# Side-chain preferences of a minibinder against YoeB

The starting design was a 67-residue helical minibinder that laid its first and third helices against the endoribonuclease YoeB from the Terrabacteria group. All structures and outcomes here were computed by structure prediction, and no binding was measured.

Target sequence: MPYFWSDSAWGDYQYWLSQDKKTLRRVNALLKEISRVGEKPFGKAEILKGTEGLRSVRIDQKNRLVYKVDGDVVRVVSVRGHYSDK

Starting binder: ESLLIRMMRLLQKMIFEGIDPESIAEMYRLMREYEARHGKKGSKEDEDYRRLKRQFRTAAAQYAREQ

The two are predicted to dock like this:
């Protein structure tokens, strides 16, 4: 299942590309697993209640990867910091 | 599989496996085909297409700087 970036997530990814290759590799590894698993539950992912299907995976102590499965595409919402609560 | 999904998959491959002239040429072919079929309307799918184009251009520019 392919993934596709929001504008925010694309900016986050470019930030890691220029600033922190270790974090970038962790993000890439998670995206590869998420793409492979698709709609199925991903054990590392937490479902964010009240968010219309957003899922969150820990990158490290400070950063989370937030995504949503939207038809045949994984929509990547954020790959840096914490998803703002609503 | 839709043209947009094929383009998303190609961009993902380029990001993970590296960018090469063949992938760039293929992306331009898909973009020309998409615009021939869909035009430049302001629908959600067209918004995704505009996003994909910007992301592709960013990735291609990064590749060029690193050469």
């Amino acid at each position: 299942m392919p993934y596709f970036w929001s504008d925010s997530a694309w900016g986050d990814y470019q930030y890691w590309l220029s600033q922190d290759k270790k974090t970038l590799r962790r993000v890439n590894a998670l995206l590869k697993e998420i793409s492979r698993v698709g709609e199925k539950p991903f054990g590392k992912a937490e479902i964010l209640k009240g968010t219309e299907g957003l899922r969150s995976v820990r990158i490290d102590q400070k950063n989370r990867l937030v995504y949503k499965v939207d038809g045949d595409v994984v929509r990547v919402v954020s790959v840096r910091g914490h998803y703002s609560d609503k | 599989e839709s043209l947009l999904i094929r383009m998303m998959r190609l961009l993902q491959k380029m990001i993970f496996e590296g960018i090469d002239p063949e992938s760039i040429a293929e992306m331009y072919r898909l973009m020309r085909e998409y615009e021939a079929r869909h035009g430049k309307k302001g629908s959600k799918e067209d918004e995704d297409y505009r996003r994909l184009k910007r992301q592709f251009r960013t990735a291609a520019a990064q590749y060029a700087r690193e050469q």

Binder helix 1 ran along the target's N-terminal strand and reached the helical residues Trp10, Tyr13 and Asn28. Helix 3 covered target Phe4 and Trp10 and formed salt bridges with Asp7 and Arg75. Each mutant was made from, and compared with, the best design so far, called the template.

## 1. Leucine in place of Gln12, tyrosine in place of Thr58

Gln12 had hydrogen-bonded to the target's Tyr3 backbone and Ser35, while Thr58 rested on target Trp10. Under these mutations, predicted binding was far worse. No reliable pose emerged, and neither change could be blamed individually.

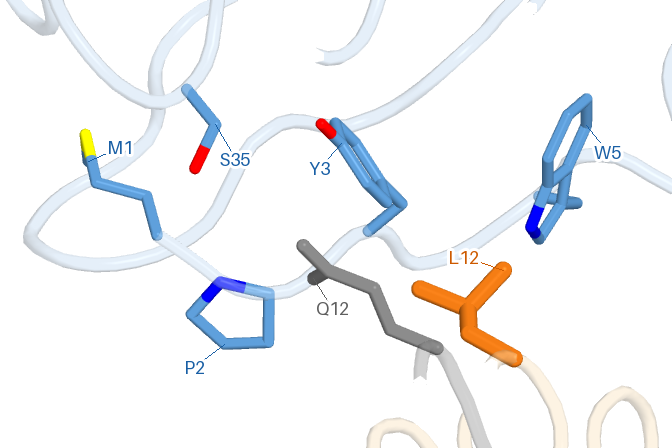
Leucine (orange) in place of Gln12 (gray), with target Met1, Pro2, Tyr3, Trp5 and Ser35 (blue). Throughout, dashed lines are the polar contacts of just the one model drawn; a bond that most other predictions lack is treated as absent in the text.

## 2. Phenylalanine in place of Arg51

Arg51 had lain against target Phe4 and formed a salt bridge with Asp7. The mutation pushed predicted binding downward. Phenylalanine touched both residues without the charge pairing. Its rigid ring may have fitted poorly, though the contacts did not settle the cause.

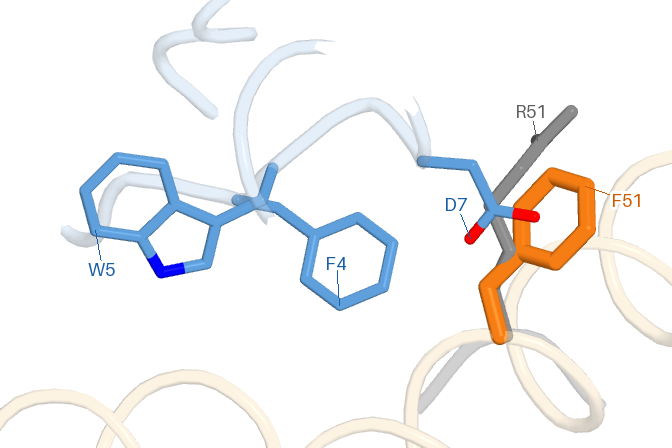
Phenylalanine in place of Arg51, with target Phe4, Trp5 and Asp7.

## 3. Leucine in place of Thr58

Thr58 had leaned on target Trp10. Computationally, this mutant bound less well than the template. Leucine only grazed the ring, which binder Ala59 now met, and helix 1 lost contact with target Ser35 and Lys32. The larger nonpolar side chain may have shifted the binder's seating.

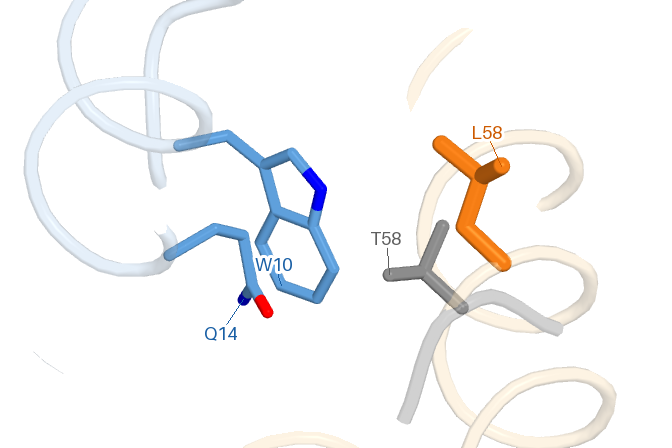
Leucine in place of Thr58, with target Trp10 and Gln14.

## 4. Asparagine in place of both Ile5 and Arg9

Ile5 had touched target Val73, and Arg9 target Pro2. Under this pair, modelled binding was worse. The binder adopted a different pose, with both asparagines hydrogen-bonding to target Tyr3 and Trp5. Those bonds apparently did not make up for the original packing.

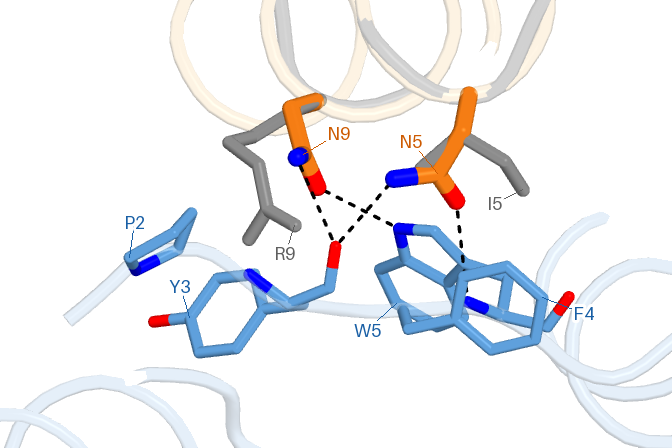
Asparagines in place of Ile5 and Arg9, with the old binder laid onto the new pose beside target Pro2, Tyr3, Phe4 and Trp5.

## 5. Tryptophan in place of Leu52

Leu52 had sat against target Phe4. The change drove expected binding down. Although binder Phe16 gained contact with target Leu31, the tryptophan hardly reached Phe4, suggesting that the indole was too bulky to settle there.

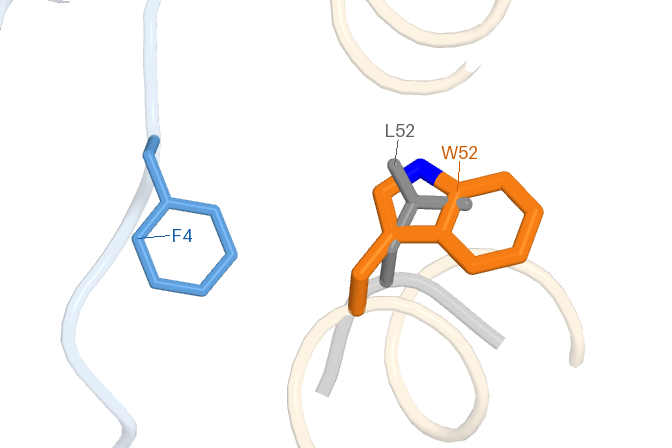
Tryptophan in place of Leu52, with target Phe4.

## 6. Serine in place of Gln12, glutamate in place of Thr58

Gln12 had bonded to target Tyr3 and Ser35, and Thr58 had contacted target Trp10. Computationally, this mutant bound better and became the template. Serine kept the Tyr3 backbone bond but not the one to Ser35. Glutamate added a hydrogen bond to Trp10, presumably through the indole NH. Binder Ile15 gained target Trp5, Phe16 traded target Lys32 for Leu31, and Gln55 left target Phe4. Either mutation could have contributed.

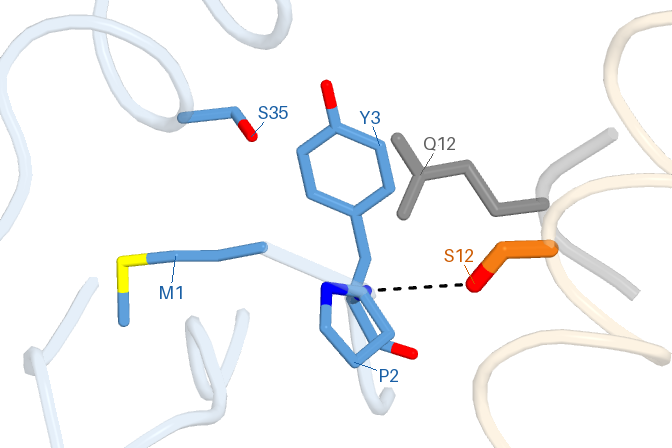
Serine in place of Gln12, with target Met1, Pro2, Tyr3 and Ser35.

## 7. Alanine in place of Glu58

Glu58 had lain against target Trp10 and hydrogen-bonded to it. With alanine, predicted binding was worse. The methyl group made no lasting contact, which supported a role for glutamate's reach and carboxylate.

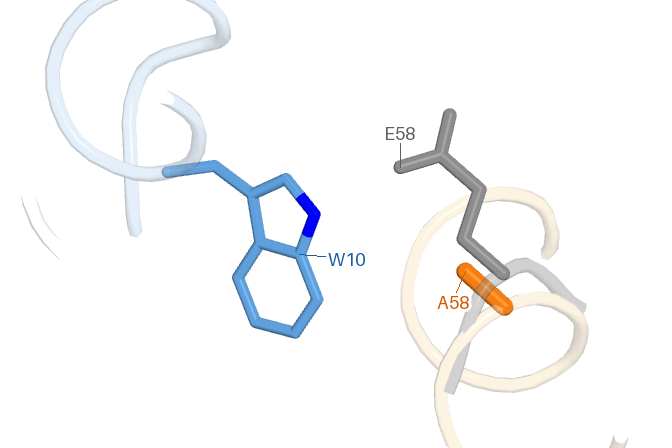
Alanine in place of Glu58, with target Trp10.

## 8. Valine in place of Gln55

Gln55 had bonded to the target's Trp5 backbone and nestled against Trp5 and Trp10. Valine pushed predicted binding sharply downward. The binder could not be placed with confidence, plausibly because a short nonpolar side chain cannot supply that bond.

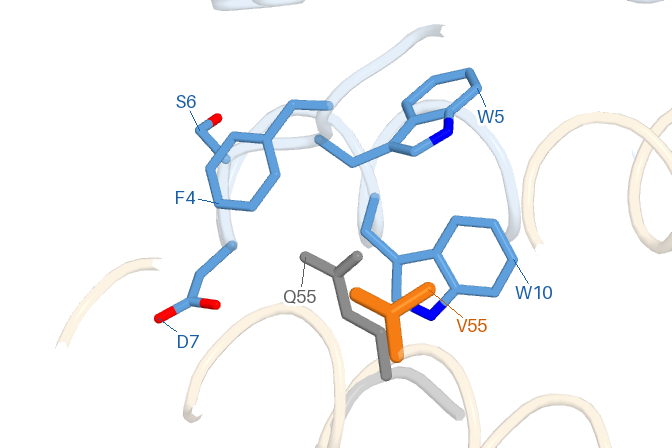
Valine in place of Gln55, with target Phe4, Trp5, Ser6, Asp7 and Trp10.

## 9. Arginine in place of Lys44

Lys44 had made no consistent target contact. Computationally, the mutant bound comparably to the template, which was retained. Arginine formed a salt bridge with target Asp70 but also approached target Arg75, so attraction and repulsion may have cancelled.

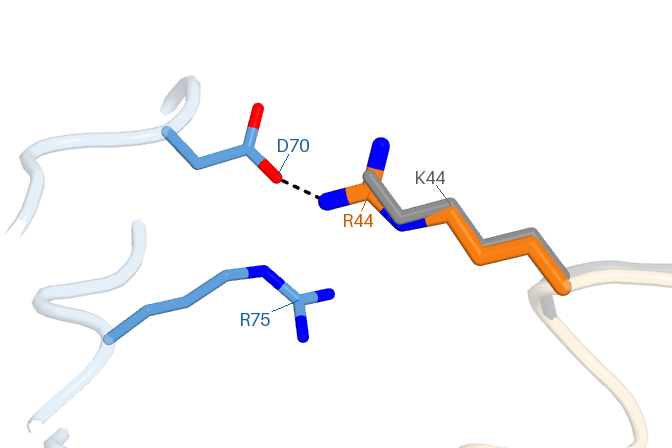
Arginine in place of Lys44, with target Asp70 and Arg75.

## 10. Glycine in place of Gln55

Gln55 had held the target's Trp5 backbone and touched Trp10. Under this mutation, modelled binding was far worse. No dependable pose was found. Glycine removed both the amide and its packing, and may also have loosened helix 3.

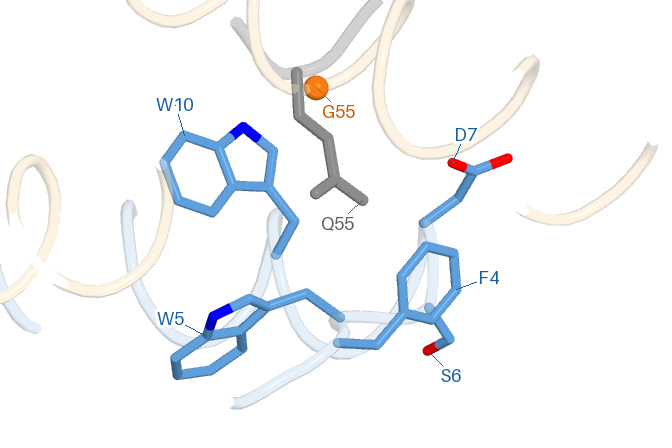
Glycine in place of Gln55, with target Phe4, Trp5, Ser6, Asp7 and Trp10.

## 11. Methionine in place of Asp46

Asp46, on helix 3, had no stable partner on the target. Methionine moved predicted binding upward and was carried forward. It found no partner either, so contacts did not explain the gain. Its greater helix-forming tendency was one possibility.

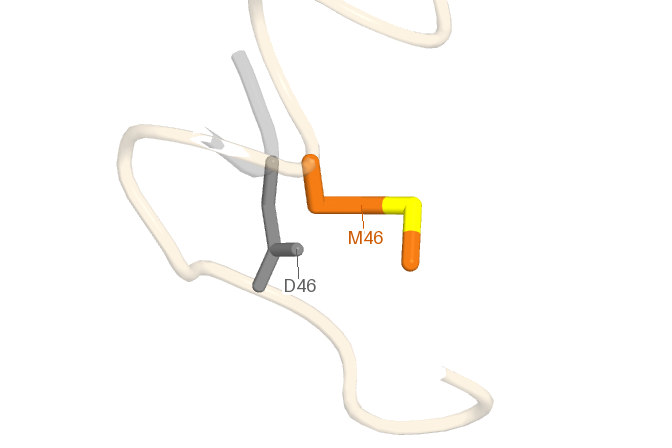
Methionine in place of Asp46, with no target residue close enough to draw.

## 12. Glycine in place of Arg9, arginine in place of Glu58

Arg9 had rested on target Pro2, and Glu58 had bonded to target Trp10. Computationally, this mutant bound far less well than the template. Glycine scarcely met Pro2, and Arg58 made no sustained contact. Binder Leu11 reached Trp10, but Gln55 lost its packing against target Trp5, and Arg51 neared the like-charged target Arg75. Weakening both helices' hold probably compounded the damage.

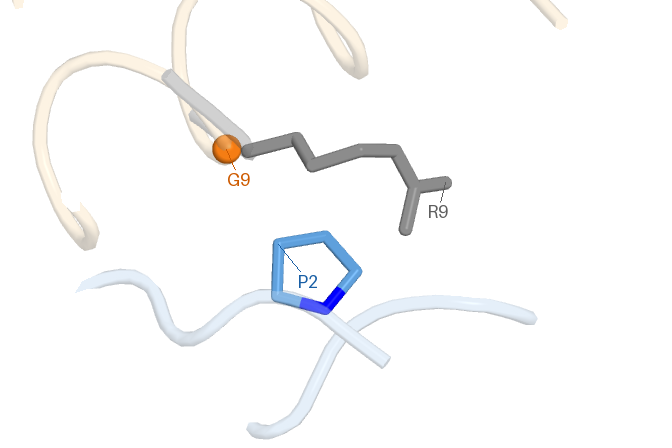
Glycine in place of Arg9, with target Pro2.

## 13. Isoleucine in place of Arg51

In this template, Arg51 had touched target Phe4, Ser6 and Asp7, forming a salt bridge with the last. With isoleucine, predicted binding was better, and the mutant became the template. Ile51 touched only Phe4, and binder Leu52, Gln55 and Glu58 each lost some packing, so the contacts offered no clear explanation. A compact aliphatic group may have suited Phe4 better than arginine or phenylalanine did.

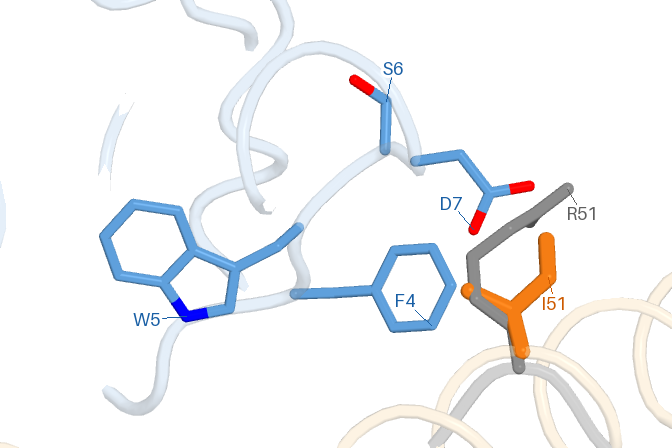
Isoleucine in place of Arg51, with target Phe4, Trp5, Ser6 and Asp7.

## 14. Glutamine in place of Phe16

Phe16 had sat among target Tyr3, Asn28 and Leu31. The mutation sent expected binding steeply downward. Glutamine hydrogen-bonded to Tyr3 and Asn28 but lost Leu31. Polar bonds, which compete with water, were probably a poor exchange for burying an aromatic ring.

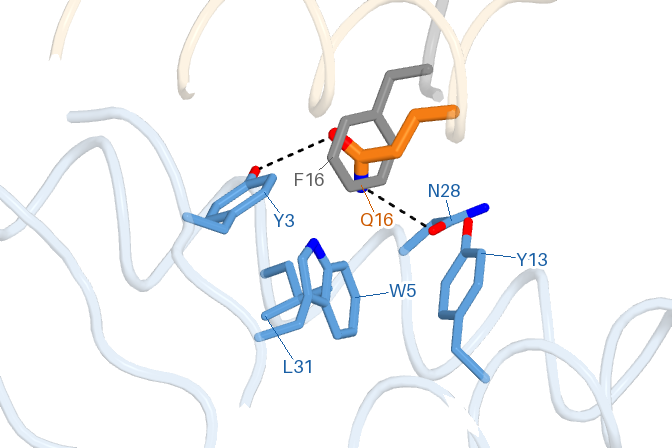
Glutamine in place of Phe16, with target Tyr3, Trp5, Tyr13, Asn28 and Leu31.

## 15. Isoleucine in place of Glu58

Glu58 had hydrogen-bonded to target Trp10. Computationally, the isoleucine mutant bound much worse than the template. The new side chain made no steady contact, suggesting that this spot needed a hydrogen-bond acceptor more than hydrophobic bulk.

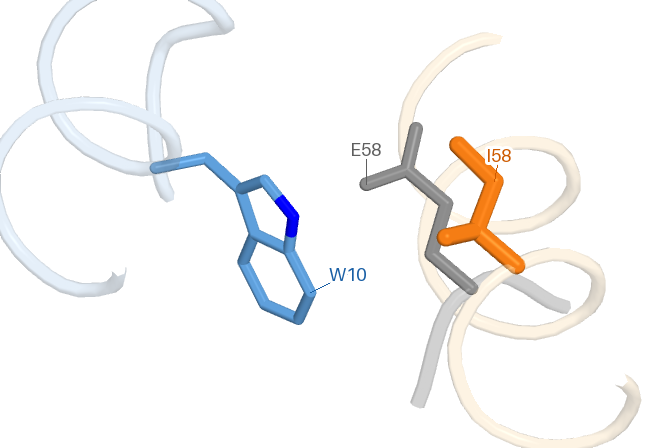
Isoleucine in place of Glu58, with target Trp10.

## 16. Phenylalanine in place of Asp48, tyrosine in place of Gln55

Asp48 had touched target Phe4 and paired with Arg75, while Gln55 had bonded to the target's Trp5 backbone. Under the two mutations, predicted binding was far worse. The pose was too uncertain to read, though aromatic rings probably could not replace these polar anchors.

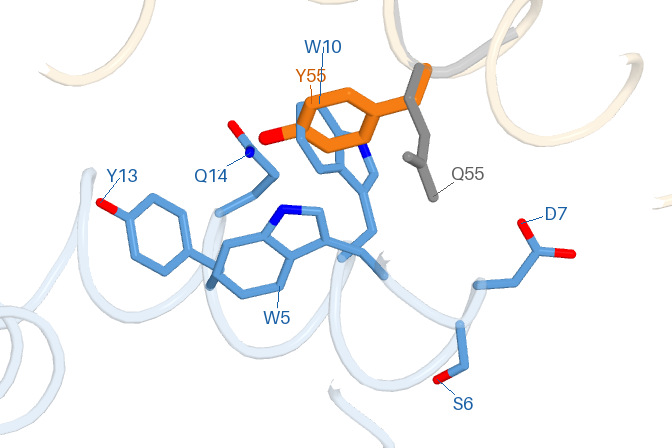
Tyrosine in place of Gln55, laid onto the template's pose, with target Trp5, Ser6, Asp7, Trp10, Tyr13 and Gln14.

## 17. Tyrosine in place of Arg9, histidine in place of Lys44

Arg9 had contacted target Pro2, and Lys44 by now lay near target Arg75. The pair pushed modelled binding downward. Tyrosine covered target Met1 and Pro2, while histidine had no regular partner. Neither change looked harmful, leaving the decline unexplained.

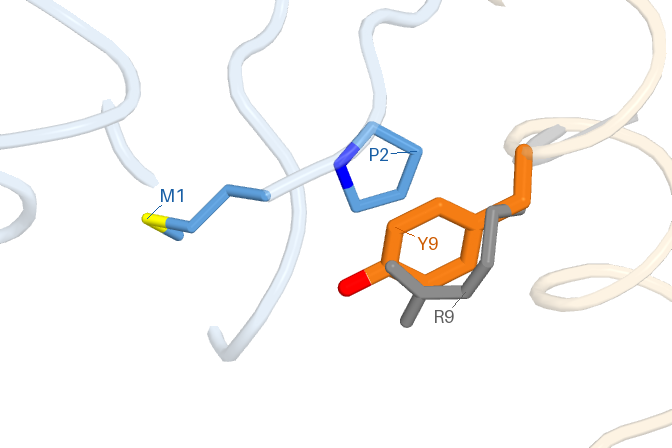
Tyrosine in place of Arg9, with target Met1 and Pro2.

## 18. Asparagine in place of Asp48

Asp48 had lain on target Phe4 and formed a salt bridge with Arg75. Computationally, this mutant bound unfavorably compared with the template. Asparagine kept Phe4 but lost the bridge, and binder Lys44 no longer sat near Arg75. Because the side chain's size hardly changed, the missing charge was the likely cause.

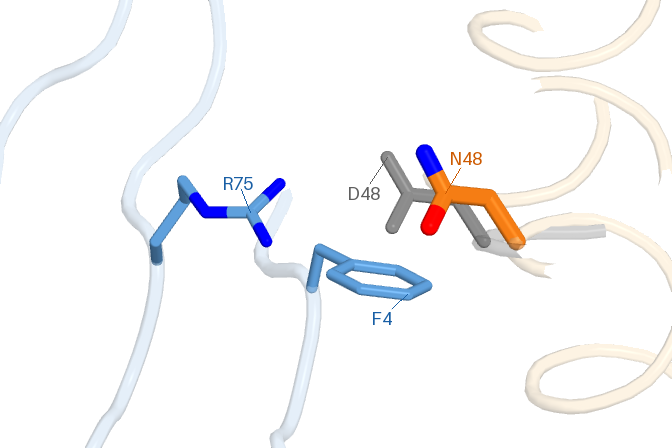
Asparagine in place of Asp48, with target Phe4 and Arg75.

## 19. Tyrosine in place of Ile15, glutamine in place of Phe16

Ile15 had fitted among target Trp5, Trp10 and Tyr13, and Phe16 among target Tyr3, Asn28 and Leu31. Under these mutations, predicted binding was far worse. Tyrosine retained only Trp10, while glutamine bonded to Tyr3 and the Asn28 backbone but lost Leu31. Added packing elsewhere apparently did not compensate. Glutamine alone had already been very costly, so tyrosine's share was unclear.

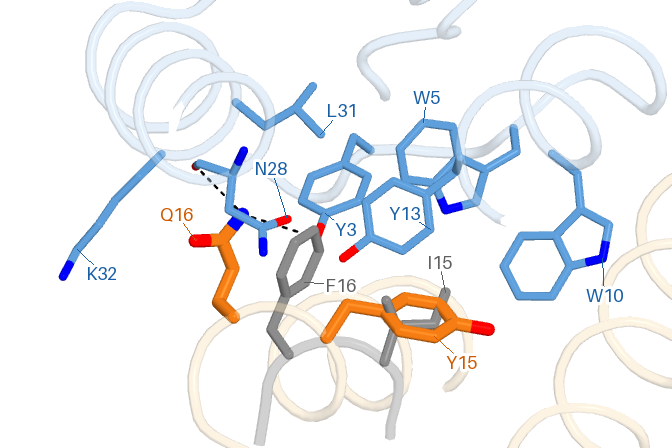
Tyrosine in place of Ile15 and glutamine in place of Phe16, with target Tyr3, Trp5, Trp10, Tyr13, Asn28, Leu31 and Lys32.

## The best design and what the target favored

Mutant 13, carrying Ser12, Met46, Ile51 and Glu58, was the best overall. It was predicted to bind far better than the starting design, with a confidently modelled interface.

Final binder: ESLLIRMMRLLSKMIFEGIDPESIAEMYRLMREYEARHGKKGSKEMEDYRILKRQFREAAAQYAREQ

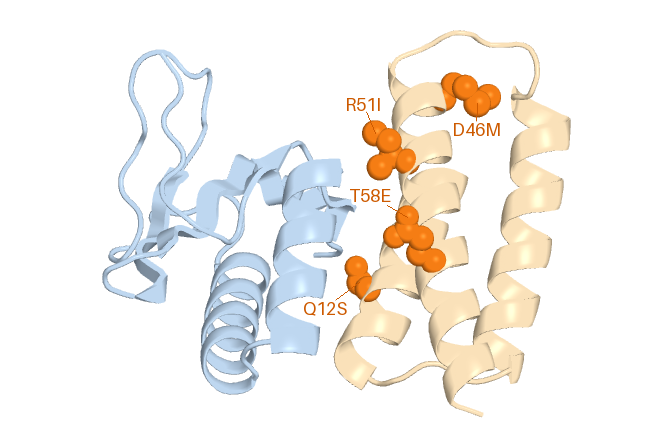
The final complex, with the target pale blue, the binder pale orange and side chains that differ from the start as orange spheres.

On binder helix 1, the predictions favored an aromatic ring at position 16 against target Tyr3, Asn28 and Leu31. The best design also kept Ile15 among the target's aromatic residues, Ile5 and Met8 on target Val73, and Arg9 on target Pro2, with Ser12 bonding to the Tyr3 backbone, though none of these was tested alone.

On helix 3, they favored three polar anchors: Asp48 for target Arg75, Gln55 for the target's Trp5 backbone, and Glu58 for target Trp10. Isoleucine was preferred at 51, beside target Phe4, and methionine at 46, off the interface. The changes they disfavored were glutamine at 16, large rings at 51 or 52, loss of the charge at 48, any tested replacement of Gln55, and nonpolar side chains at 58.